Designing a nanobody against an RNA polymerase sigma factor

The target is a Sigma-70 family RNA polymerase sigma factor from Actinoplanes italicus, possibly just one domain of it.

Target sequence: MPDVRVDSVDGPVTQRAAMLSALSALTSRQRAVIVLRFFCDLSVEQAAVELNCTAGTVKSQTSKALQAMRTAMTGEEAEVHRG

Starting nanobody, numbered sequentially along the chain: QVQLQESGGGLVAAGGSLRLSCAASGNIYIIVVTGWYRQAPGKERELVASITRSGRTDYADSVKGRFTISRDNAKNTVYLAMASLKPEDTAVYYCAARDLFNGATGLLRERYVSYWGQGTQVTVSS

Predicted structure:
Amino acid sequence: MPDVRVDSVDGPVTQRAAMLSALSALTSRQRAVIVLRFFCDLSVEQAAVELNCTAGTVKSQTSKALQAMRTAMTGEEAEVHRG
Amino acid sequence: QVQLQESGGGLVAAGGSLRLSCAASGNIYIIVVTGWYRQAPGKERELVASITRSGRTDYADSVKGRFTISRDNAKNTVYLAMASLKPEDTAVYYCAARDLFNGATGLLRERYVSYWGQGTQVTVSS
């Protein structure tokens, strides 16, 4: 049986794992806003109600979460290895 | 890197039906909205229909009640079922998708499209 673990970022298993890993690296609040806003399709106001926070907090957490996920999934900060 | 591949275009008589497919491959987990644009000769490209990851749909007024967009998550494929076709539906139909990193939410507006397919021709004869 060939090795099912692939070093390439092209494989579906690798791509799914990278997404799950990036989500896992977020804070609980950051993960919640990403899921609510983009996968559940809630507005900023709806997400604020669900999270019992302000719309401003939703917006700032969304911005921080997207930046962190972009970095994790593109690998650009992965080159800065934390010791 | 997401690739979108359309299929299902062709020639159909007025009043007929056709189903387009858009199969996504590559880093599909970042896609949050998928939809269909069309461009008739000499016309501007226009949004036909879109579907979000949660299943919320939107349609152009000109196709409401005749077209249905749907998603099969197991196949990573979005479909456009077109019924009661009219000659004015003749166009190249493009699959389009927006990724999460675009930052936009809501409808699939053209300036926020992250990935385009190559297009499939639909021709409706009278």

All structures and binding effects described here are computed predictions, and none is measured.

What is the expected outcome of mutating the binder's L to Q at position 100? Probably greatly diminished binding, so the starting design remains the baseline. L100, in CDR3, sits against the target's I34, F38, L66 and M69, whereas the glutamine variant cannot be placed reliably on the target. This hydrophobic patch likely offers a polar amide little in return for leaving water.

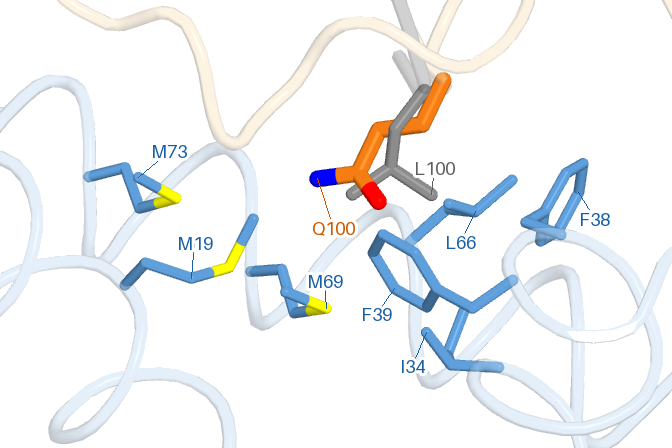
L to Q at position 100, overlaid on the earlier pose near target I34, F38, L66 and M69, with the old side chain gray, the new one orange and target residues blue. Each close-up shows one of several predicted models, with close polar atoms joined by dashes; the discussion ignores those that don't recur across predictions.

Does G to A at position 103, in CDR3, make the association less stable? Yes, predicted stability falls. Glycine grazes target F38 and L66, while alanine makes no lasting contact. Binder G26 and R56 gain hydrogen bonds, but L100 loses target I34 and F101 loses target M73. The loop may need glycine's flexibility to seat these side chains.

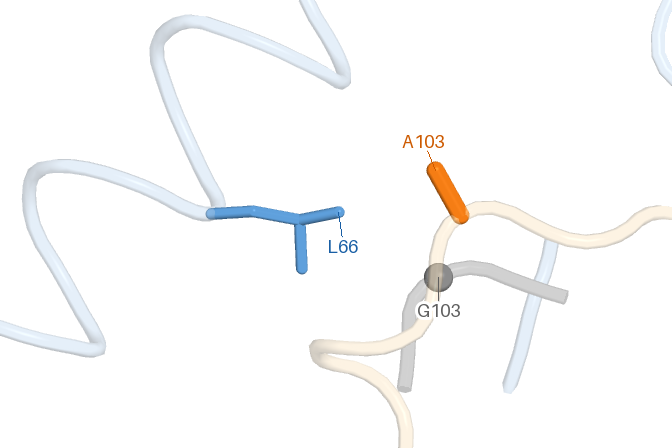
G to A at position 103, beside target L66.

True or false: with Y to V at position 29, the binder no longer binds as well as the baseline. True, it is predicted to bind less well. This CDR1 tyrosine lies against target Q15, R16 and M19, and the shorter valine misses R16. Binder N27, L100 and T105 also lose interactions, though G26 gains one. The site seems to suit a broad ring.

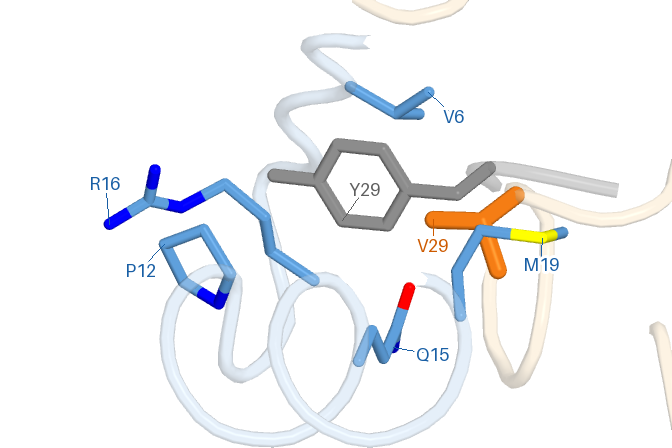
Y to V at position 29, with target Q15, R16 and M19.

Suppose you only have budget for variants that improve binding. Does F to M at position 101 qualify? It doesn't; predicted binding goes down. Both side chains rest on target M69, R70 and M73, and the backbone hydrogen bond to R70 survives. Binder T105 even adds packing against target R37, so the contacts do not explain the decline.

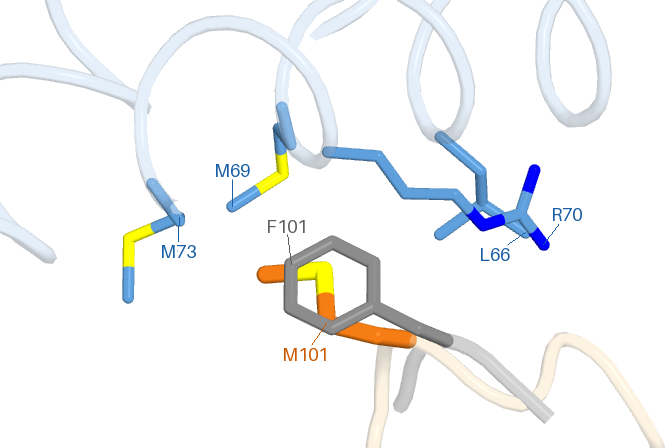
F to M at position 101, with target M69, R70 and M73.

What should we expect from R to F at position 53? Probably improved binding, and this variant becomes the baseline. The CDR2 residue leans on target F39 both before and after. An uncharged aromatic ring may be a better match for that phenylalanine, although no new partner appears.

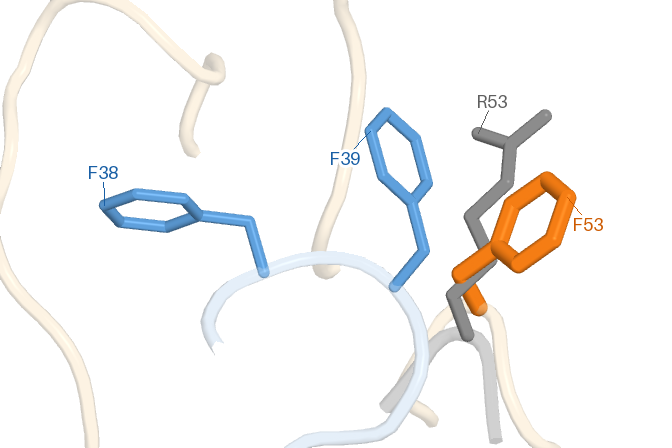
R to F at position 53, with target F38 and F39.

Does L to V at position 100 destabilize the complex? Yes, the modelled association becomes less stable. Valine keeps target F38 but no longer reaches I34, L66 or M69. Being hydrophobic is apparently not enough, and the side chain also needs the length to span the patch.

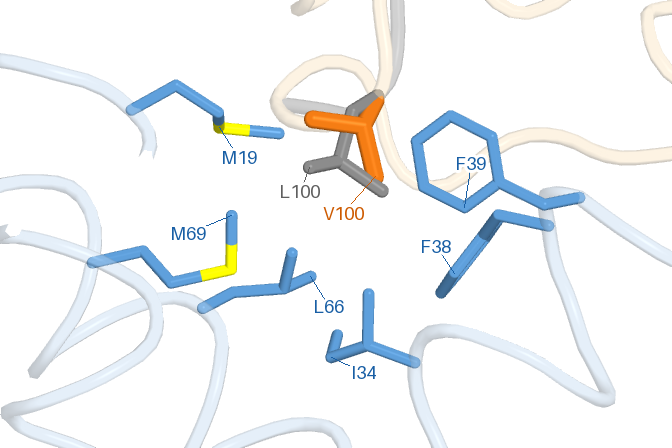
L to V at position 100, with target I34, F38, L66 and M69.

True or false: G to A at position 26 leaves the binder weaker than the baseline. True, it is expected to bind less well. This CDR1 glycine only brushes target Q15, and alanine has no persistent partner. So small a contact change explains little, though the added methyl group could restrict the loop's shape.

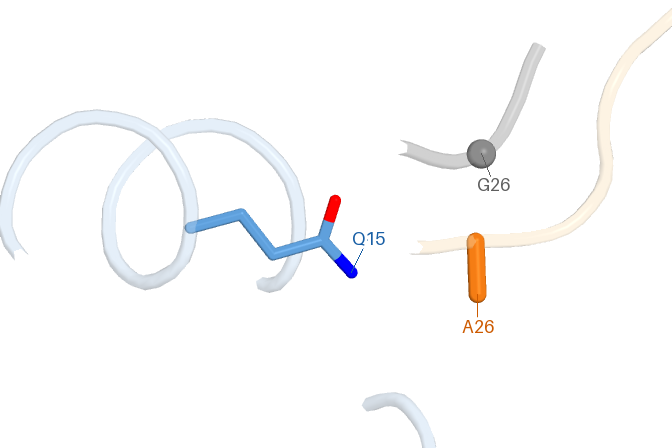
G to A at position 26, beside target Q15.

If only improvements are worth making, does F to L at position 101 qualify? It qualifies; predicted binding goes up, and leucine joins F53 in the baseline. It keeps the packing on target M69, R70 and M73 and the backbone hydrogen bond to R70, while neighboring binder L100 now reaches target F39. Since methionine fared worse with the same partners, leucine's compact, branched shape may be what helps.

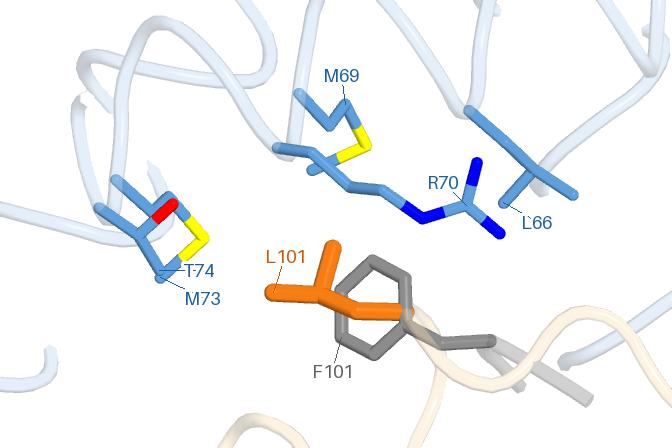
F to L at position 101, with target M69, R70 and M73.

What is the expected outcome of combining N to G at position 27, T to S at position 52, F to W at position 53 and L to P at position 101? Probably greatly diminished binding. G27 and S52 keep their hydrogen bonds to target Q15 and D41, but S52 gives up packing on D41, and P101 loses target M69. W53 extends beyond target F39 to M1, V4 and M19. The binder shifts, gaining contacts through I28 and I30 while its Y29 leaves target R16 and M19. The trial cannot tell us which mutation is responsible.

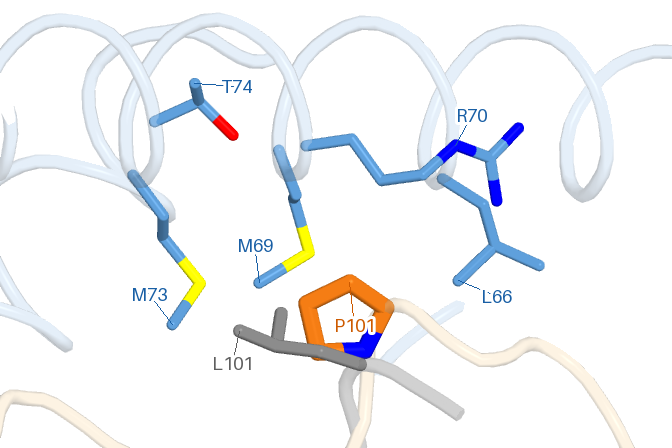
L to P at position 101, with target M69, R70 and M73.

Does N to I at position 27 make the association less stable? Yes, it is computed to be less stable. In the baseline, this CDR1 residue forms a backbone hydrogen bond with target Q15, and isoleucine merely rests against Q15. Its branched side chain may nudge the backbone out of bonding position.

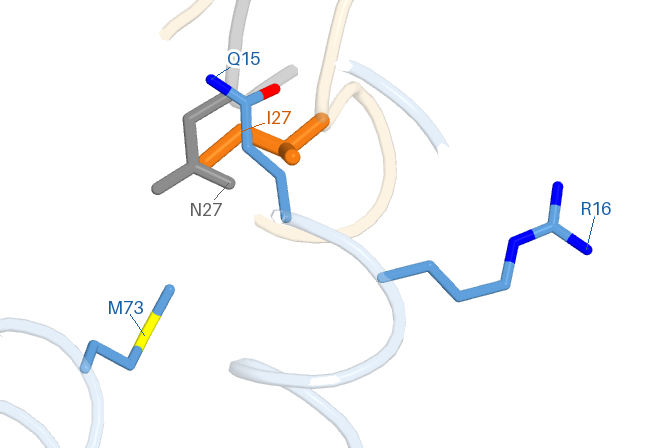
N to I at position 27, with target Q15 and R16.

True or false: with L to M at position 100, the binder falls short of the baseline. True, its predicted binding is weaker. Methionine retains target I34, F38, F39 and M69, but trades L66 for M19. Alongside glutamine and valine, this suggests that the patch favors leucine's particular shape as well as its hydrophobicity.

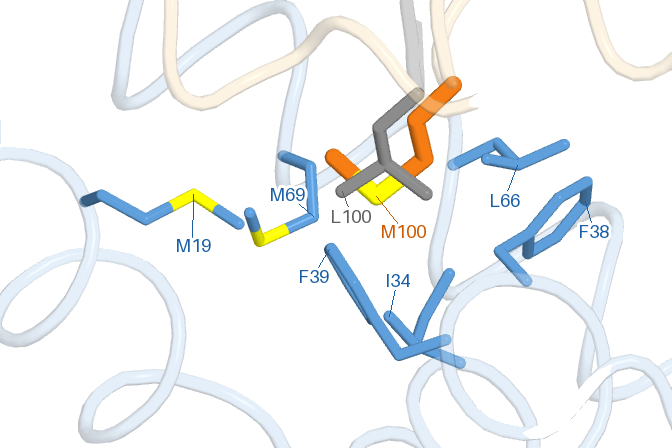
L to M at position 100, with target M19, I34, F38, F39, L66 and M69.

Would a budget reserved for improvements cover Y to W at position 29, V to L at position 32, S to T at position 54 and L to Y at position 101 together? It wouldn't; predicted binding drops sharply. In the baseline, Y29 meets target R16 and M19, V32 meets F38 and F39, S54 meets C40 and D41, and L101 meets M69, R70 and M73. The variant has no dependable pose, so neither its contacts nor the cause can be identified.

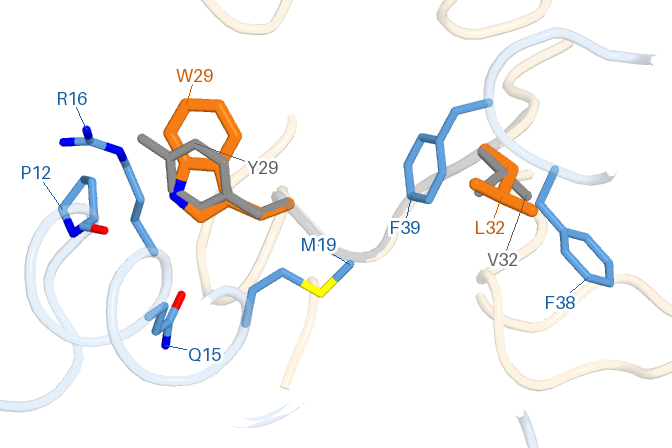
Y to W at position 29 and V to L at position 32, overlaid on the earlier pose near target R16, M19, F38 and F39.

What outcome is expected for F to L at position 53? Probably much weaker binding. Leucine still touches target F39, although binder N27 loses its backbone hydrogen bond to target Q15. Position 53 may prefer a flat group against F39, which phenylalanine's ring and arginine's guanidinium can both supply and leucine cannot.

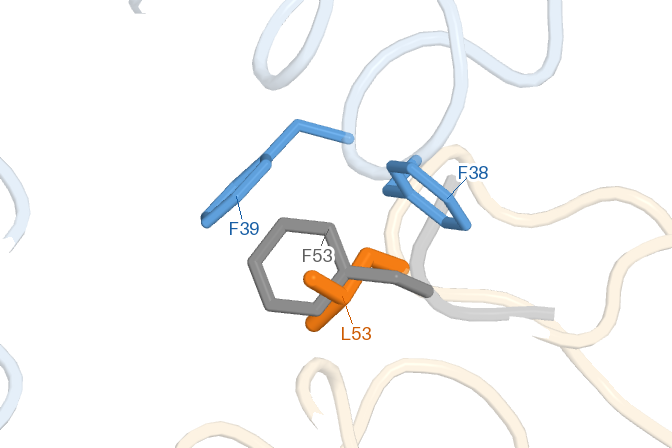
F to L at position 53, with target F38 and F39.

Is the association less stable with N to L at position 27, Y to V at position 29, A to Y at position 104 and T to Y at position 105? Yes, it is predicted to be far less stable. L27 replaces the hydrogen bond to target Q15 with packing, and V29 leaves target R16 and M19 for V4. In CDR3, Y104 skims target F38 just as alanine does, while Y105 lies against target R37 and F38 without threonine's hydrogen bond to R37. The CDR1 losses echo earlier trials, but each mutation's share is unknown.

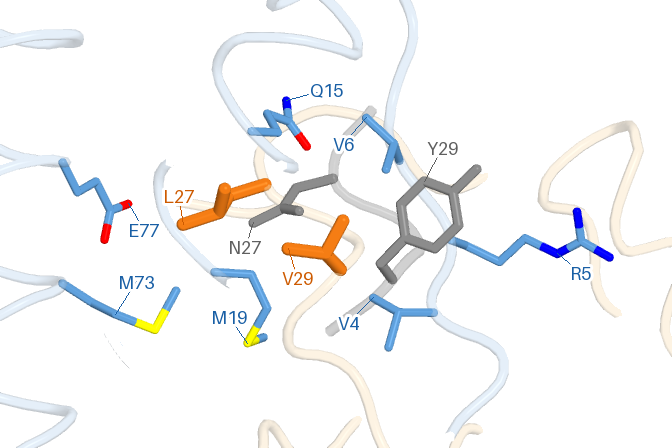
Y to V at position 29 and N to L at position 27, with target V4, Q15 and M19.

True or false: the binder loses ground with G to N at position 26, I to H at position 28, R to H at position 56 and L to M at position 100. True, it is expected to bind far less well. N26 has no stable partner, H28 newly grazes target A18 and M73, H56 stays marginal at target D41, and M100 keeps leucine's partners. The pose moves, however, and binder N27 and Y29 lose their interactions with target Q15, R16 and M19. As in the other shifted pose, this loosening of CDR1 may be the cost.

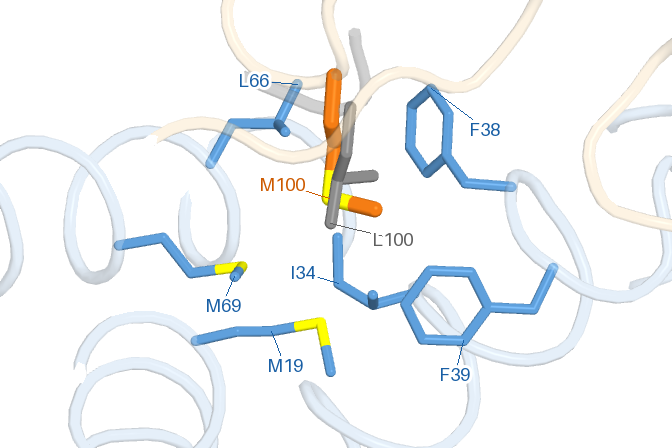
L to M at position 100, with target I34, F38, F39, L66 and M69.

On the same budget for improvements only, does G to Q at position 103 qualify? It doesn't; predicted binding falls steeply. Glycine lightly touches target F38, L66 and R70, and with glutamine no convincing pose emerges. Given the alanine result, this part of the loop probably needs glycine's small size or backbone freedom.

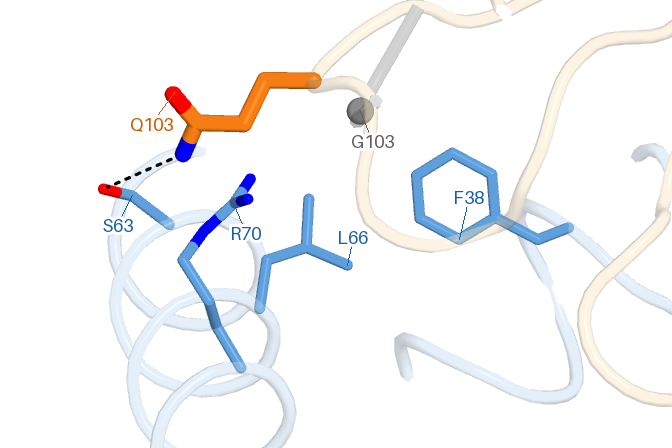
G to Q at position 103, with target F38, L66 and R70.

What is the expected outcome of Y to W at position 29, V to M at position 32, F to R at position 53 and Y to D at position 112? Probably improved binding, making this the baseline. W29 keeps target R16 and M19, M32 keeps F38 and F39, and R53 keeps F39. Position 112 stays free of steady target contact, and binder L100 loses target F39. Larger side chains at 29 and 32 might cover their sites better, but the contacts do not explain the gain, and no single mutation can be credited. Notice that W29 also appears in an unfavorable combination, and that arginine returns although phenylalanine wins their direct comparison.

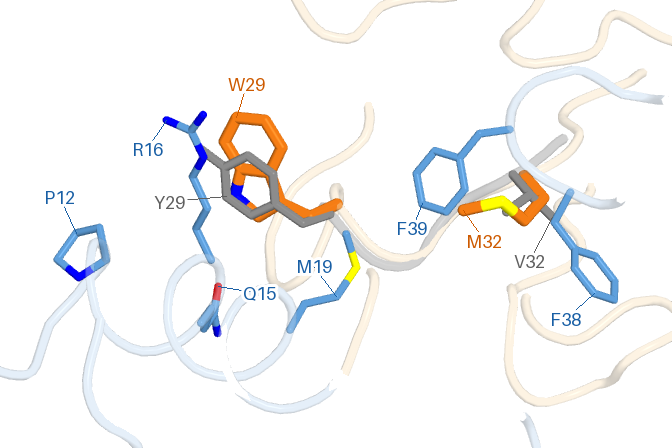
Y to W at position 29 and V to M at position 32, with target R16, M19, F38 and F39.

This last variant is the best overall, with a confidently modelled interface and far better predicted binding than the start. It carries W29, M32, L101 and D112, with the original arginine at position 53.

Final sequence: QVQLQESGGGLVAAGGSLRLSCAASGNIWIIMVTGWYRQAPGKERELVASITRSGRTDYADSVKGRFTISRDNAKNTVYLAMASLKPEDTAVYYCAARDLLNGATGLLRERDVSYWGQGTQVTVSS

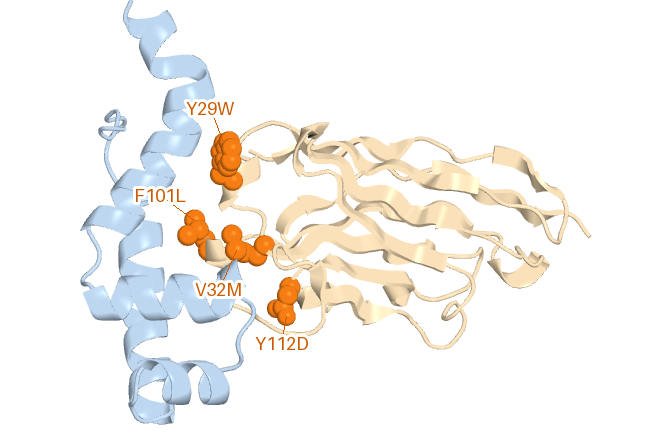
The final complex, with the target pale blue, the binder pale orange and side chains that differ from the start as orange spheres.

So what does this target want from a binder? The predictions favor a hydrophobic core on its helices, with binder L100 against target I34, F38, L66 and M69, and binder L101 against target M69 and R70, with a backbone hydrogen bond to R70. In CDR1, they favor an aromatic residue at 29 over target R16 and M19, N27 beside target Q15, and nonpolar residues at 30 and 32 against target M73, F38 and F39. Position 53 seems to need a flat group against target F39.

Polar contacts complete the modelled interface, though no trial tests their removal alone. Binder T52 and S54 hydrogen-bond to target D41, binder R56 forms a salt bridge with it, and binder T105 hydrogen-bonds to target R37. The predictions argue against replacing the glycines at 26 and 103, putting a polar or shorter residue at 100, using methionine at 100 or 101, and placing branched aliphatic side chains at 27, 29 or 53.